# Fitting a nanobody to a DUF2513 protein

This site on a DUF2513 domain-containing protein from Alteromonadaceae posed a mixed chemical problem. Hydrophobic side chains lay beside acidic residues and an open strand edge, so a binder had to cover the greasy surface while satisfying the polar groups around it.

Target sequence: MKPNIEYTAQILDKFESCEQPQLSFVELWNSFVLQEDSNEFVFHFRLLVENGLISRHDMISRPISSLGLHYSSPSDITIFDAQLRLTQQGHDFAKALNNREVLAKLKDGFKEAPFKVIFDGSQQLLTHFFKKKIDSLTAE

Starting nanobody: QVQLQESGGGLVQAGGSLRLSCAASGSISSLDQMGWYRQAPGKQREFVAISHSKQKVTAGSVKGRFTISRDNAKNTVYLQMNSLEPEDTAVYYCNVGTKKGEYWGQGTQVTVSA

Modelled complex:
């Protein structure tokens, strides 16, 4: 299974669209497992935690069972509720992926790039579009 | 298309057991996700358990009491429900997730009396 940037963007957007500062893991699980393959959700969620984008509300990021995903064996998972948040890097990445032009360029130009390259690229693209907007607003 | 037939619900006393079954027919693969959700009156539908390939996922609230299993030859998923409590009273729904979409059963009532 390979990382999917659109799927990643959907998970991160769930946090960005929430008015509360934290999001229930069970609610996140229900939002994605009802509509998508549970293996795809688990794969991406673990990557987001590993890459420092999601943590528990009190900033604990390990073990992953403290975030609600408990393994009794590689094939036997138990879901517990936990309150989750985006880290600063998680918010930065979510903001970049929520920009339609940034997302489109990342999908086209970085399809098979390592995560660090995709993340850095997303930040550079977002900065470019903010600067372009500022130039547009101050040009005249 | 996928068609789902649920069975095994009913009325049981607290501490009792039930076994739910859901047989799937139509365009379904042994690799597709099959599972159970439940909805109590006035509450949101909640996750109970799913089976996908060789993996299973269980809600912590029923871990140790409920066990999901699957017969891939029959495309049938089972939910063994032990040590039932009145709080387990709900309509239990079979769910199948495929690459082409998700499918729901009509639901089977489980009622646990004190």
């Amino acid at each position: 299974m390979k990382p999917n940037i659109e799927y990643t963007a959907q998970i991160l957007d769930k946090f960005e669209s929430c008015e509360q500062p934290q999001l229930s893991f069970v609610e996140l699980w229900n939002s994605f497992v009802l509509q998508e393959d549970s293996n795809e959700f688990v794969f991406h969620f673990r990557l987001l935690v590993e890459n420092g984008l999601i943590s528990r509300h009190d900033m604990i990021s390990r073990p992953i069972s403290s975030l609600g995903l408990h393994y009794s064996s590689p094939s036997d998972i138990t879901i517990f509720d936990a309150q989750l948040r985006l880290t600063q890097q998680g918010h930065d990445f979510a903001k970049a992926l929520n920009n339609r032009e940034v997302l489109a360029k990342l999908k086209d130009g970085f399809k098979e790039a390592p995560f660090k390259v995709i993340f850095d690229g997303s930040q550079q693209l977002l900065t470019h579009f903010f600067k372009k907007k500022i130039d547009s607003l101050t040009a005249e | 298309q996928v068609q789902l037939q649920e069975s095994g619900g009913g009325l049981v006393q607290a501490g009792g057991s039930l076994r739910l079954s859901c047989a799937a027919s139509g365009s379904i693969s042994s690799l597709d996700q099959m599972g159970w959700y439940r909805q109590a009156p006035g509450k949101q539908r909640e996750f109970v358990a799913i089976s996908h390939s060789k993996q299973k996922v269980t809600a912590g609230s029923v871990k140790g009491r409920f066990t999901i299993s699957r017969d891939n030859a029959k495309n049938t998923v089972y939910l063994q429900m032990n040590s039932l409590e009145p709080e387990d009273t709900a309509v239990y729904y079979c769910n199948v997730g495929t690459k082409k979409g998700e499918y729901w059963g009509q639901g089977t009532q489980v009622t646990v009396s004190a």

All structures and outcomes here were computed, and none was tested experimentally. Numbering runs sequentially along each chain rather than following an antibody scheme.

At the start, the binder's Lys56, Thr58 and Gly60 paired backbone to backbone with the target's Ser75–Ile79 segment. Binder Phe47, Ile50 and Val57 covered target Trp29, while binder Tyr37 and Trp104 rested against target Leu34.

## 1. Ser53→Gly + Gly97→Lys

Neither the binder's Ser53, in CDR2, nor its Gly97, in CDR3, made lasting contact with the target. Computed binding went up sharply, and this mutant became the best design so far.

Lys97 hydrogen-bonded to the backbone of target Val33 and Leu34 and lay along Gln35 and Glu36. Binder Tyr37 gained contact with target Val33, and binder Arg45 with Leu34, although binder Gln33 lost its bond to Val33. Lysine plausibly suited the exposed carbonyls at this helix end, but Gly53 was never tested alone.

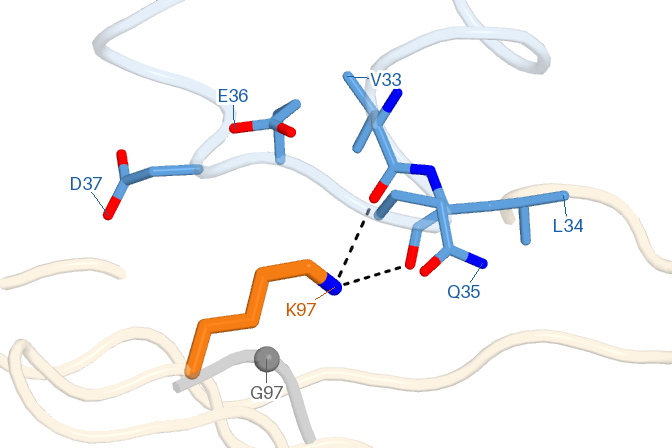
Gly97→Lys beside target Val33 to Asp37, with the old side chain gray, the new one orange and target residues blue. In every panel, a dashed line is a polar contact in that particular model; the text counts only contacts that most of the models share.

## 2. Lys56→Arg

Binder Lys56, in CDR2, bonded through its backbone to target Ser75 and Ile77. Arginine was predicted to be tolerated, with binding essentially unchanged, and was not kept.

It preserved the pairing and added packing and a salt bridge with target Asp76. An exposed ion pair may have gained little over contact with water.

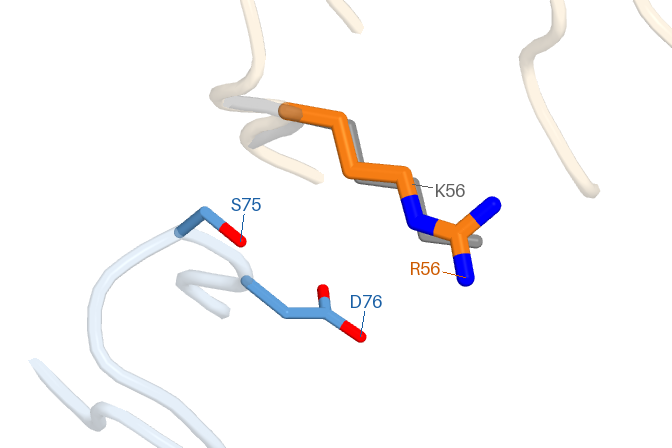
Lys56→Arg beside target Ser75 and Asp76.

## 3. Gln33→Ser + Lys56→Arg

Binder Gln33, in CDR1, hydrogen-bonded to the backbone and side chain of target Ser38, while Lys56 paired with the target strand. The modelled interaction got much weaker, and both mutations were dropped.

Ser33 only grazed target Leu34. The pose shifted, with binder His52 meeting target Glu36 and Asp37 and binder Tyr37 leaving Val33 and Leu34. Since Arg56 alone had been neutral, the likely cause was serine's shorter reach.

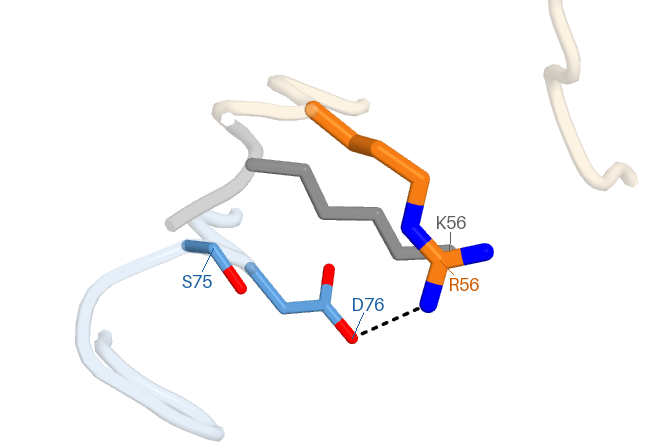
Lys56→Arg in the double mutant, with target Ser75 and Asp76.

## 4. Lys56→Gly

This mutation removed the side chain from the binder residue paired with target Ser75 and Ile77. By the model, the mutant was far less likely to bind, and Lys56 stayed.

No reliable pose emerged. Glycine can make the same backbone bonds, but its flexibility may have loosened a strand that lysine and arginine both supported.

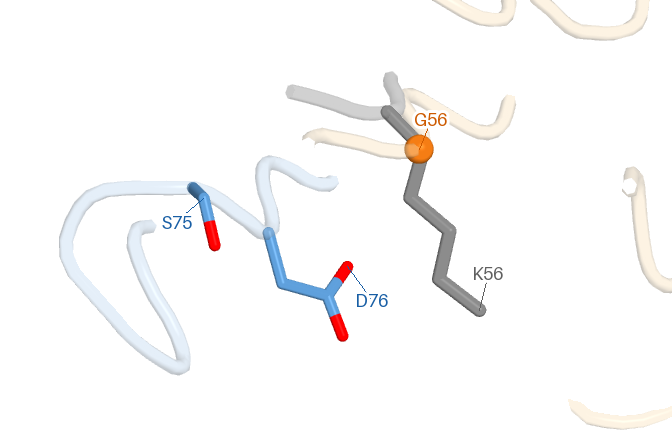
Lys56→Gly laid onto the earlier design's pose, near target Ser75 and Asp76.

## 5. Val57→Ile + Thr58→Ala

In CDR2, binder Val57 nestled against target Trp29, Ile77 and Ile79, and Thr58 paired with the backbone of those isoleucines. The combination was predicted to be severely damaging and was set aside.

The model could not place this mutant with confidence. Losing threonine, which favors strands more than alanine does, might have disturbed the pairing, but neither mutation was isolated.

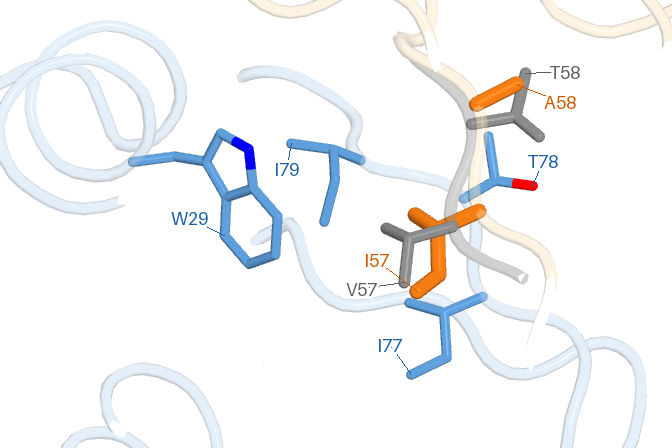
Val57→Ile + Thr58→Ala laid onto the earlier design's pose, with target Trp29, Ile77, Thr78 and Ile79.

## 6. Val57→Met

Here binder Val57 alone was replaced, within the cluster of target Trp29, Ile77 and Ile79. Computed binding fell steeply, so valine remained.

Methionine still touched Trp29 and Ile77 and reached target Ser38, but lost Ile79. A long, flexible side chain probably fitted this spot less well than a compact, β-branched one.

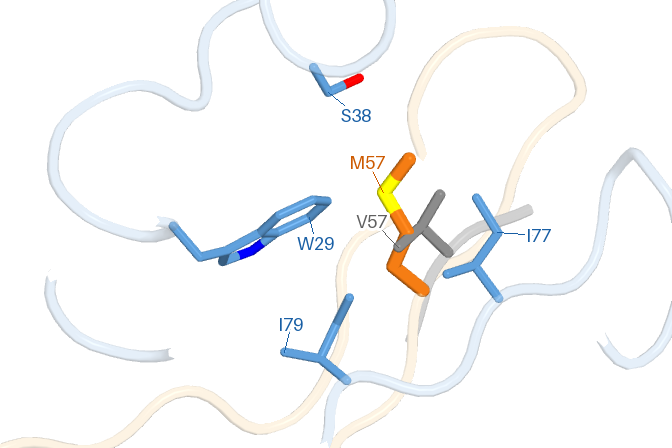
Val57→Met among target Trp29, Ser38, Ile77 and Ile79.

## 7. His52→Arg + Lys97→Gln

Binder His52, in CDR2, hydrogen-bonded to target Asn39, while Lys97 engaged target Val33 through Glu36. This mutant was expected to be a weaker binder and was not carried forward.

Arg52 exchanged Asn39 for a salt bridge with target Asp37. Gln97 kept the backbone bonds but no longer lay against Gln35 and Glu36, and some hydrophobic packing disappeared elsewhere. Losing lysine's charge and length may have outweighed the new bridge.

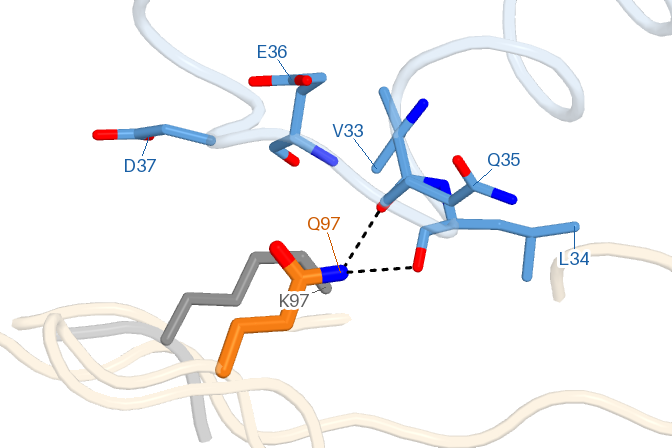
Lys97→Gln beside target Val33 to Asp37.

## 8. His52→Arg + Val57→Ile

Binder His52 lay against target Asn39, and Val57 against target Trp29, Ile77 and Ile79. With both replaced, the modelled interaction got stronger, and this became the best design so far.

Arg52 formed a salt bridge with target Asp37 and hydrogen-bonded to Ser38 and Asn39. Ile57 retained all of valine's partners. Better charge matching and slightly fuller packing could each have helped. Both mutations had appeared in earlier, unfavorable pairs, a warning against judging a mutation by its company.

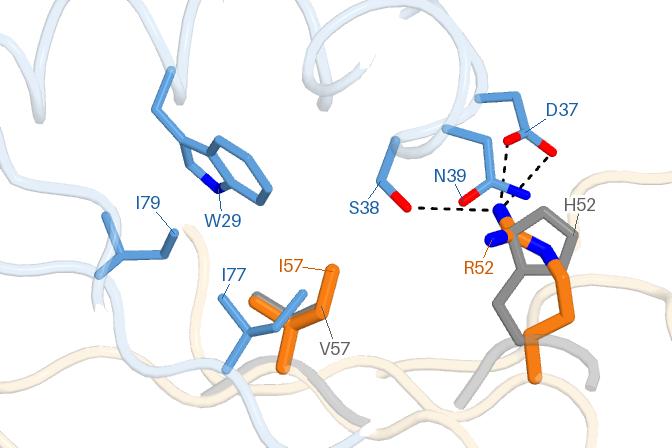
His52→Arg + Val57→Ile with target Trp29, Asp37 to Asn39, Ile77 and Ile79.

## 9. Gln33→Glu

Binder Gln33, still bonded to target Ser38, was exchanged for an acid of nearly identical shape. The mutation was predicted to be highly damaging and was discarded.

Glu33 found no stable partner. Binder Arg52 also lost its bridge to target Asp37, and binder Lys97 its bond to Leu34. Glutamate lacks the amide's hydrogen-bond donor, and its charge was probably unwelcome near the acidic loop.

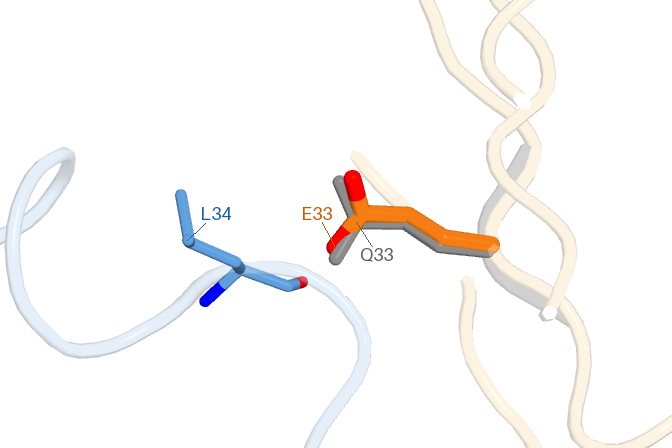
Gln33→Glu near target Leu34, with the old binder laid onto the new pose.

## 10. Lys54→Pro + Lys97→Tyr

Binder Lys54, in CDR2, merely brushed target Ser75, whereas Lys97 bonded to the target's helix end. Computed binding dropped a long way, and both lysines stayed.

Pro54 remained peripheral. Tyr97 leaned on target Leu34 but lost the backbone bonds and the contacts with Gln35 and Glu36. That loss was a plausible cause, though proline could also have strained CDR2.

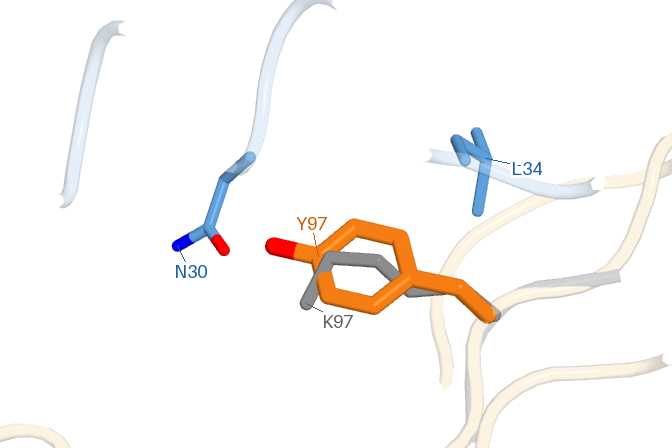
Lys97→Tyr near target Asn30 and Leu34, with the old binder laid onto the new pose.

## 11. Gln33→Gly + Ile57→Thr

Binder Gln33 held target Ser38, and Ile57 sat among target Trp29, Ile77 and Ile79. The model made this mutant much less likely to bind, and it was dropped.

Gly33 made no lasting contact, although binder Gln55 picked up Ser38. Thr57 kept its neighbors, but binder Phe47 came off Trp29. The missing amide and a hydroxyl in hydrophobic surroundings may both have been costly.

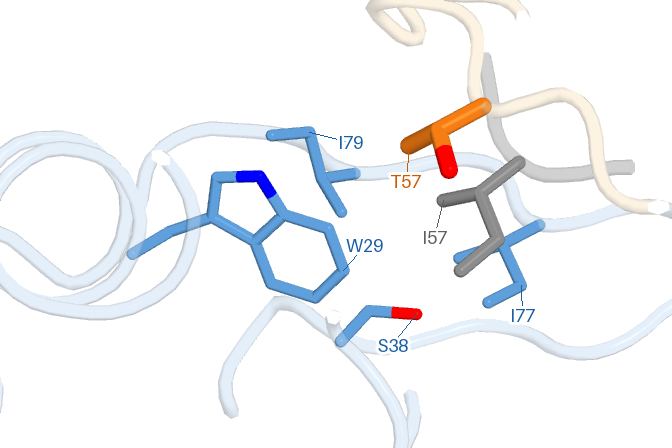
Ile57→Thr among target Trp29, Ser38, Ile77 and Ile79.

## 12. Glu102→Ser

Binder Glu102, in CDR3, only skimmed target Leu34 and Gln35. Serine was predicted to be advantageous, making this the best design so far.

Ser102 had no persistent target contact, and binder Arg52 lost its bond to target Ser38, so the contacts did not explain the gain. Removing a negative charge near an acidic surface was one possible reason.

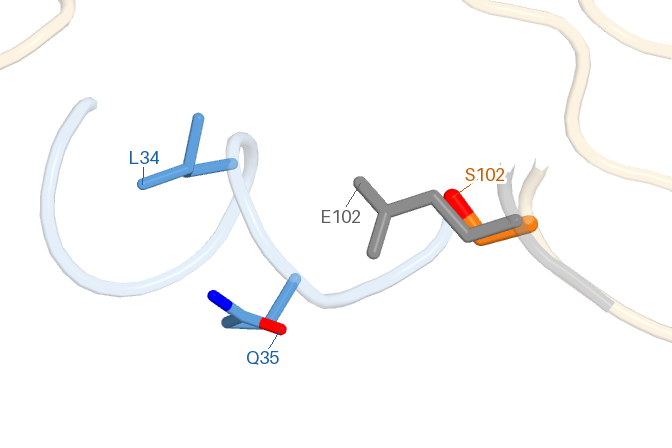
Glu102→Ser near target Leu34 and Gln35.

## 13. Gln33→Tyr + Arg52→Ser

Binder Gln33 bonded to target Ser38, and Arg52 to the flanking Asp37 and Asn39. The modelled interaction weakened, and neither mutation was kept.

Tyr33 hydrogen-bonded to target Asp37 and Asn39, while Ser52 fell out of contact and binder Lys97 lost its bond to Leu34. Tyrosine seemed to take over part of arginine's role without replacing its charge or glutamine's hold on Ser38.

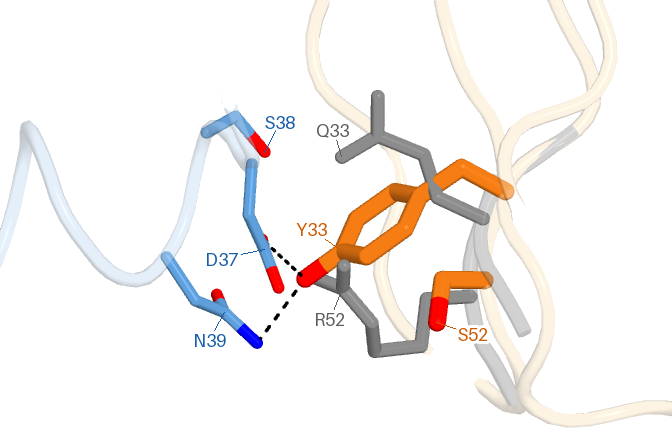
Gln33→Tyr + Arg52→Ser beside target Asp37, Ser38 and Asn39.

## 14. Ile57→Val + Lys97→Gly

Binder Ile57 touched target Trp29, Ile77 and Ile79, and Lys97 engaged target Leu34 through Glu36. Returning both to their starting residues was expected to give a much weaker binder, so neither reversion was adopted.

Val57 lost Ile79, Gly97 made no stable contact, and binder Tyr37 and Arg45 released target Val33 and Leu34, respectively. Those framework contacts had arrived with Lys97, suggesting that it helped seat the helix, though valine may have shared the blame.

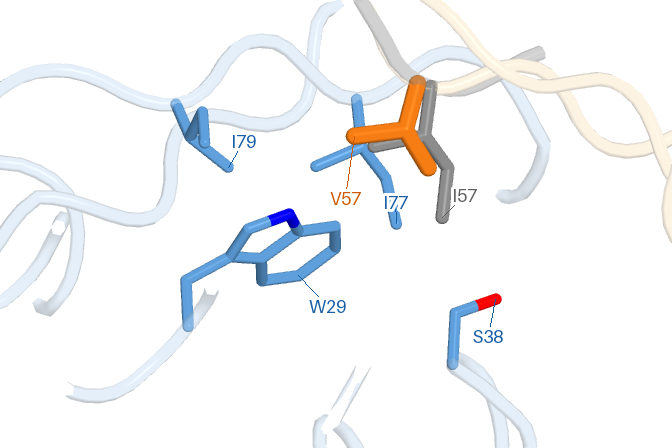
Ile57→Val among target Trp29, Ser38, Ile77 and Ile79.

## 15. Lys56→Arg + Lys97→Gln

Binder Lys56 paired with the target strand, while Lys97 bonded to target Leu34 and lay along Gln35 and Glu36. Computed binding went down, and the lysines were retained.

Arg56 preserved the pairing. Gln97 bonded to the backbone of target Val33, Glu36 and Asp37 but lacked lysine's packing. Given arginine's earlier neutrality, glutamine was the likelier cause, implying that hydrogen bonds alone could not replace Lys97.

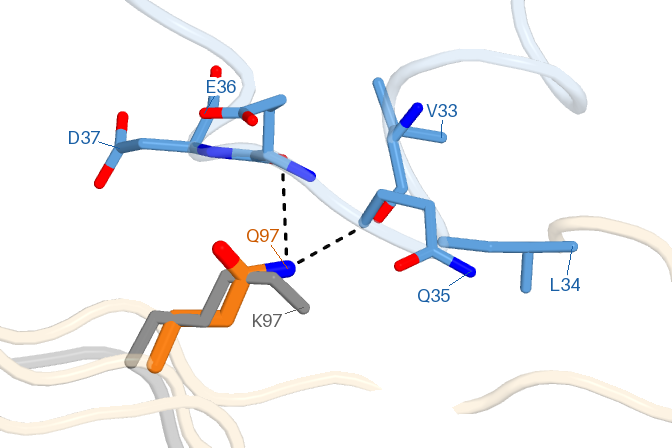
Lys97→Gln with target Val33, Leu34, Gln35, Glu36 and Asp37.

## The resulting design and what the target wants

The overall best was mutant 12, carrying His52→Arg + Ser53→Gly + Val57→Ile + Gly97→Lys + Glu102→Ser. It was predicted to bind far better than the starting nanobody, with a confidently modelled interface.

Final sequence: QVQLQESGGGLVQAGGSLRLSCAASGSISSLDQMGWYRQAPGKQREFVAISRGKQKITAGSVKGRFTISRDNAKNTVYLQMNSLEPEDTAVYYCNVKTKKGSYWGQGTQVTVSA

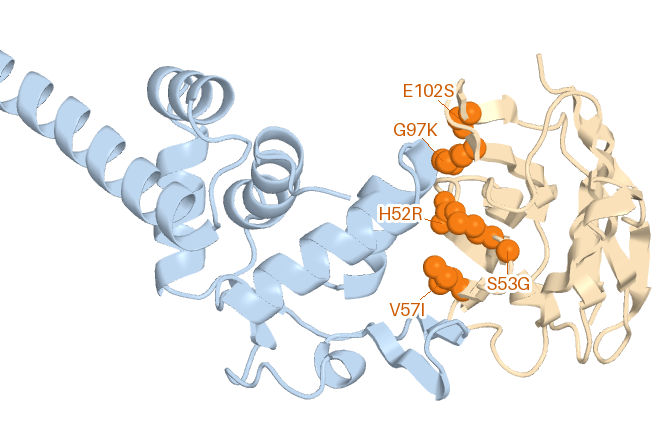
The final complex, with the target pale blue, the binder pale orange and side chains that differ from the start as orange spheres.

The predictions favored a binder that paired with the target's strand through positions 56, 58 and 60, with lysine or arginine at 56 and a β-branched hydrophobic residue at 57. Framework residues completed the surface, though none was varied: Phe47 on target Trp29 and Ile79, Tyr37, Arg45 and Trp104 around target Leu34, and Lys63 opposite target Asp76.

Around the acidic loop, they favored binder Gln33 as a neutral amide for target Ser38, Arg52 for target Asp37 and Asn39, and Lys97 for the helix end, although the evidence for the last two came from paired mutations. They argued against glutamate at binder positions 33 and 102, glycine at 56 and methionine at 57, and, less directly, against shortening Gln33 or giving up the long, positive side chain at 97.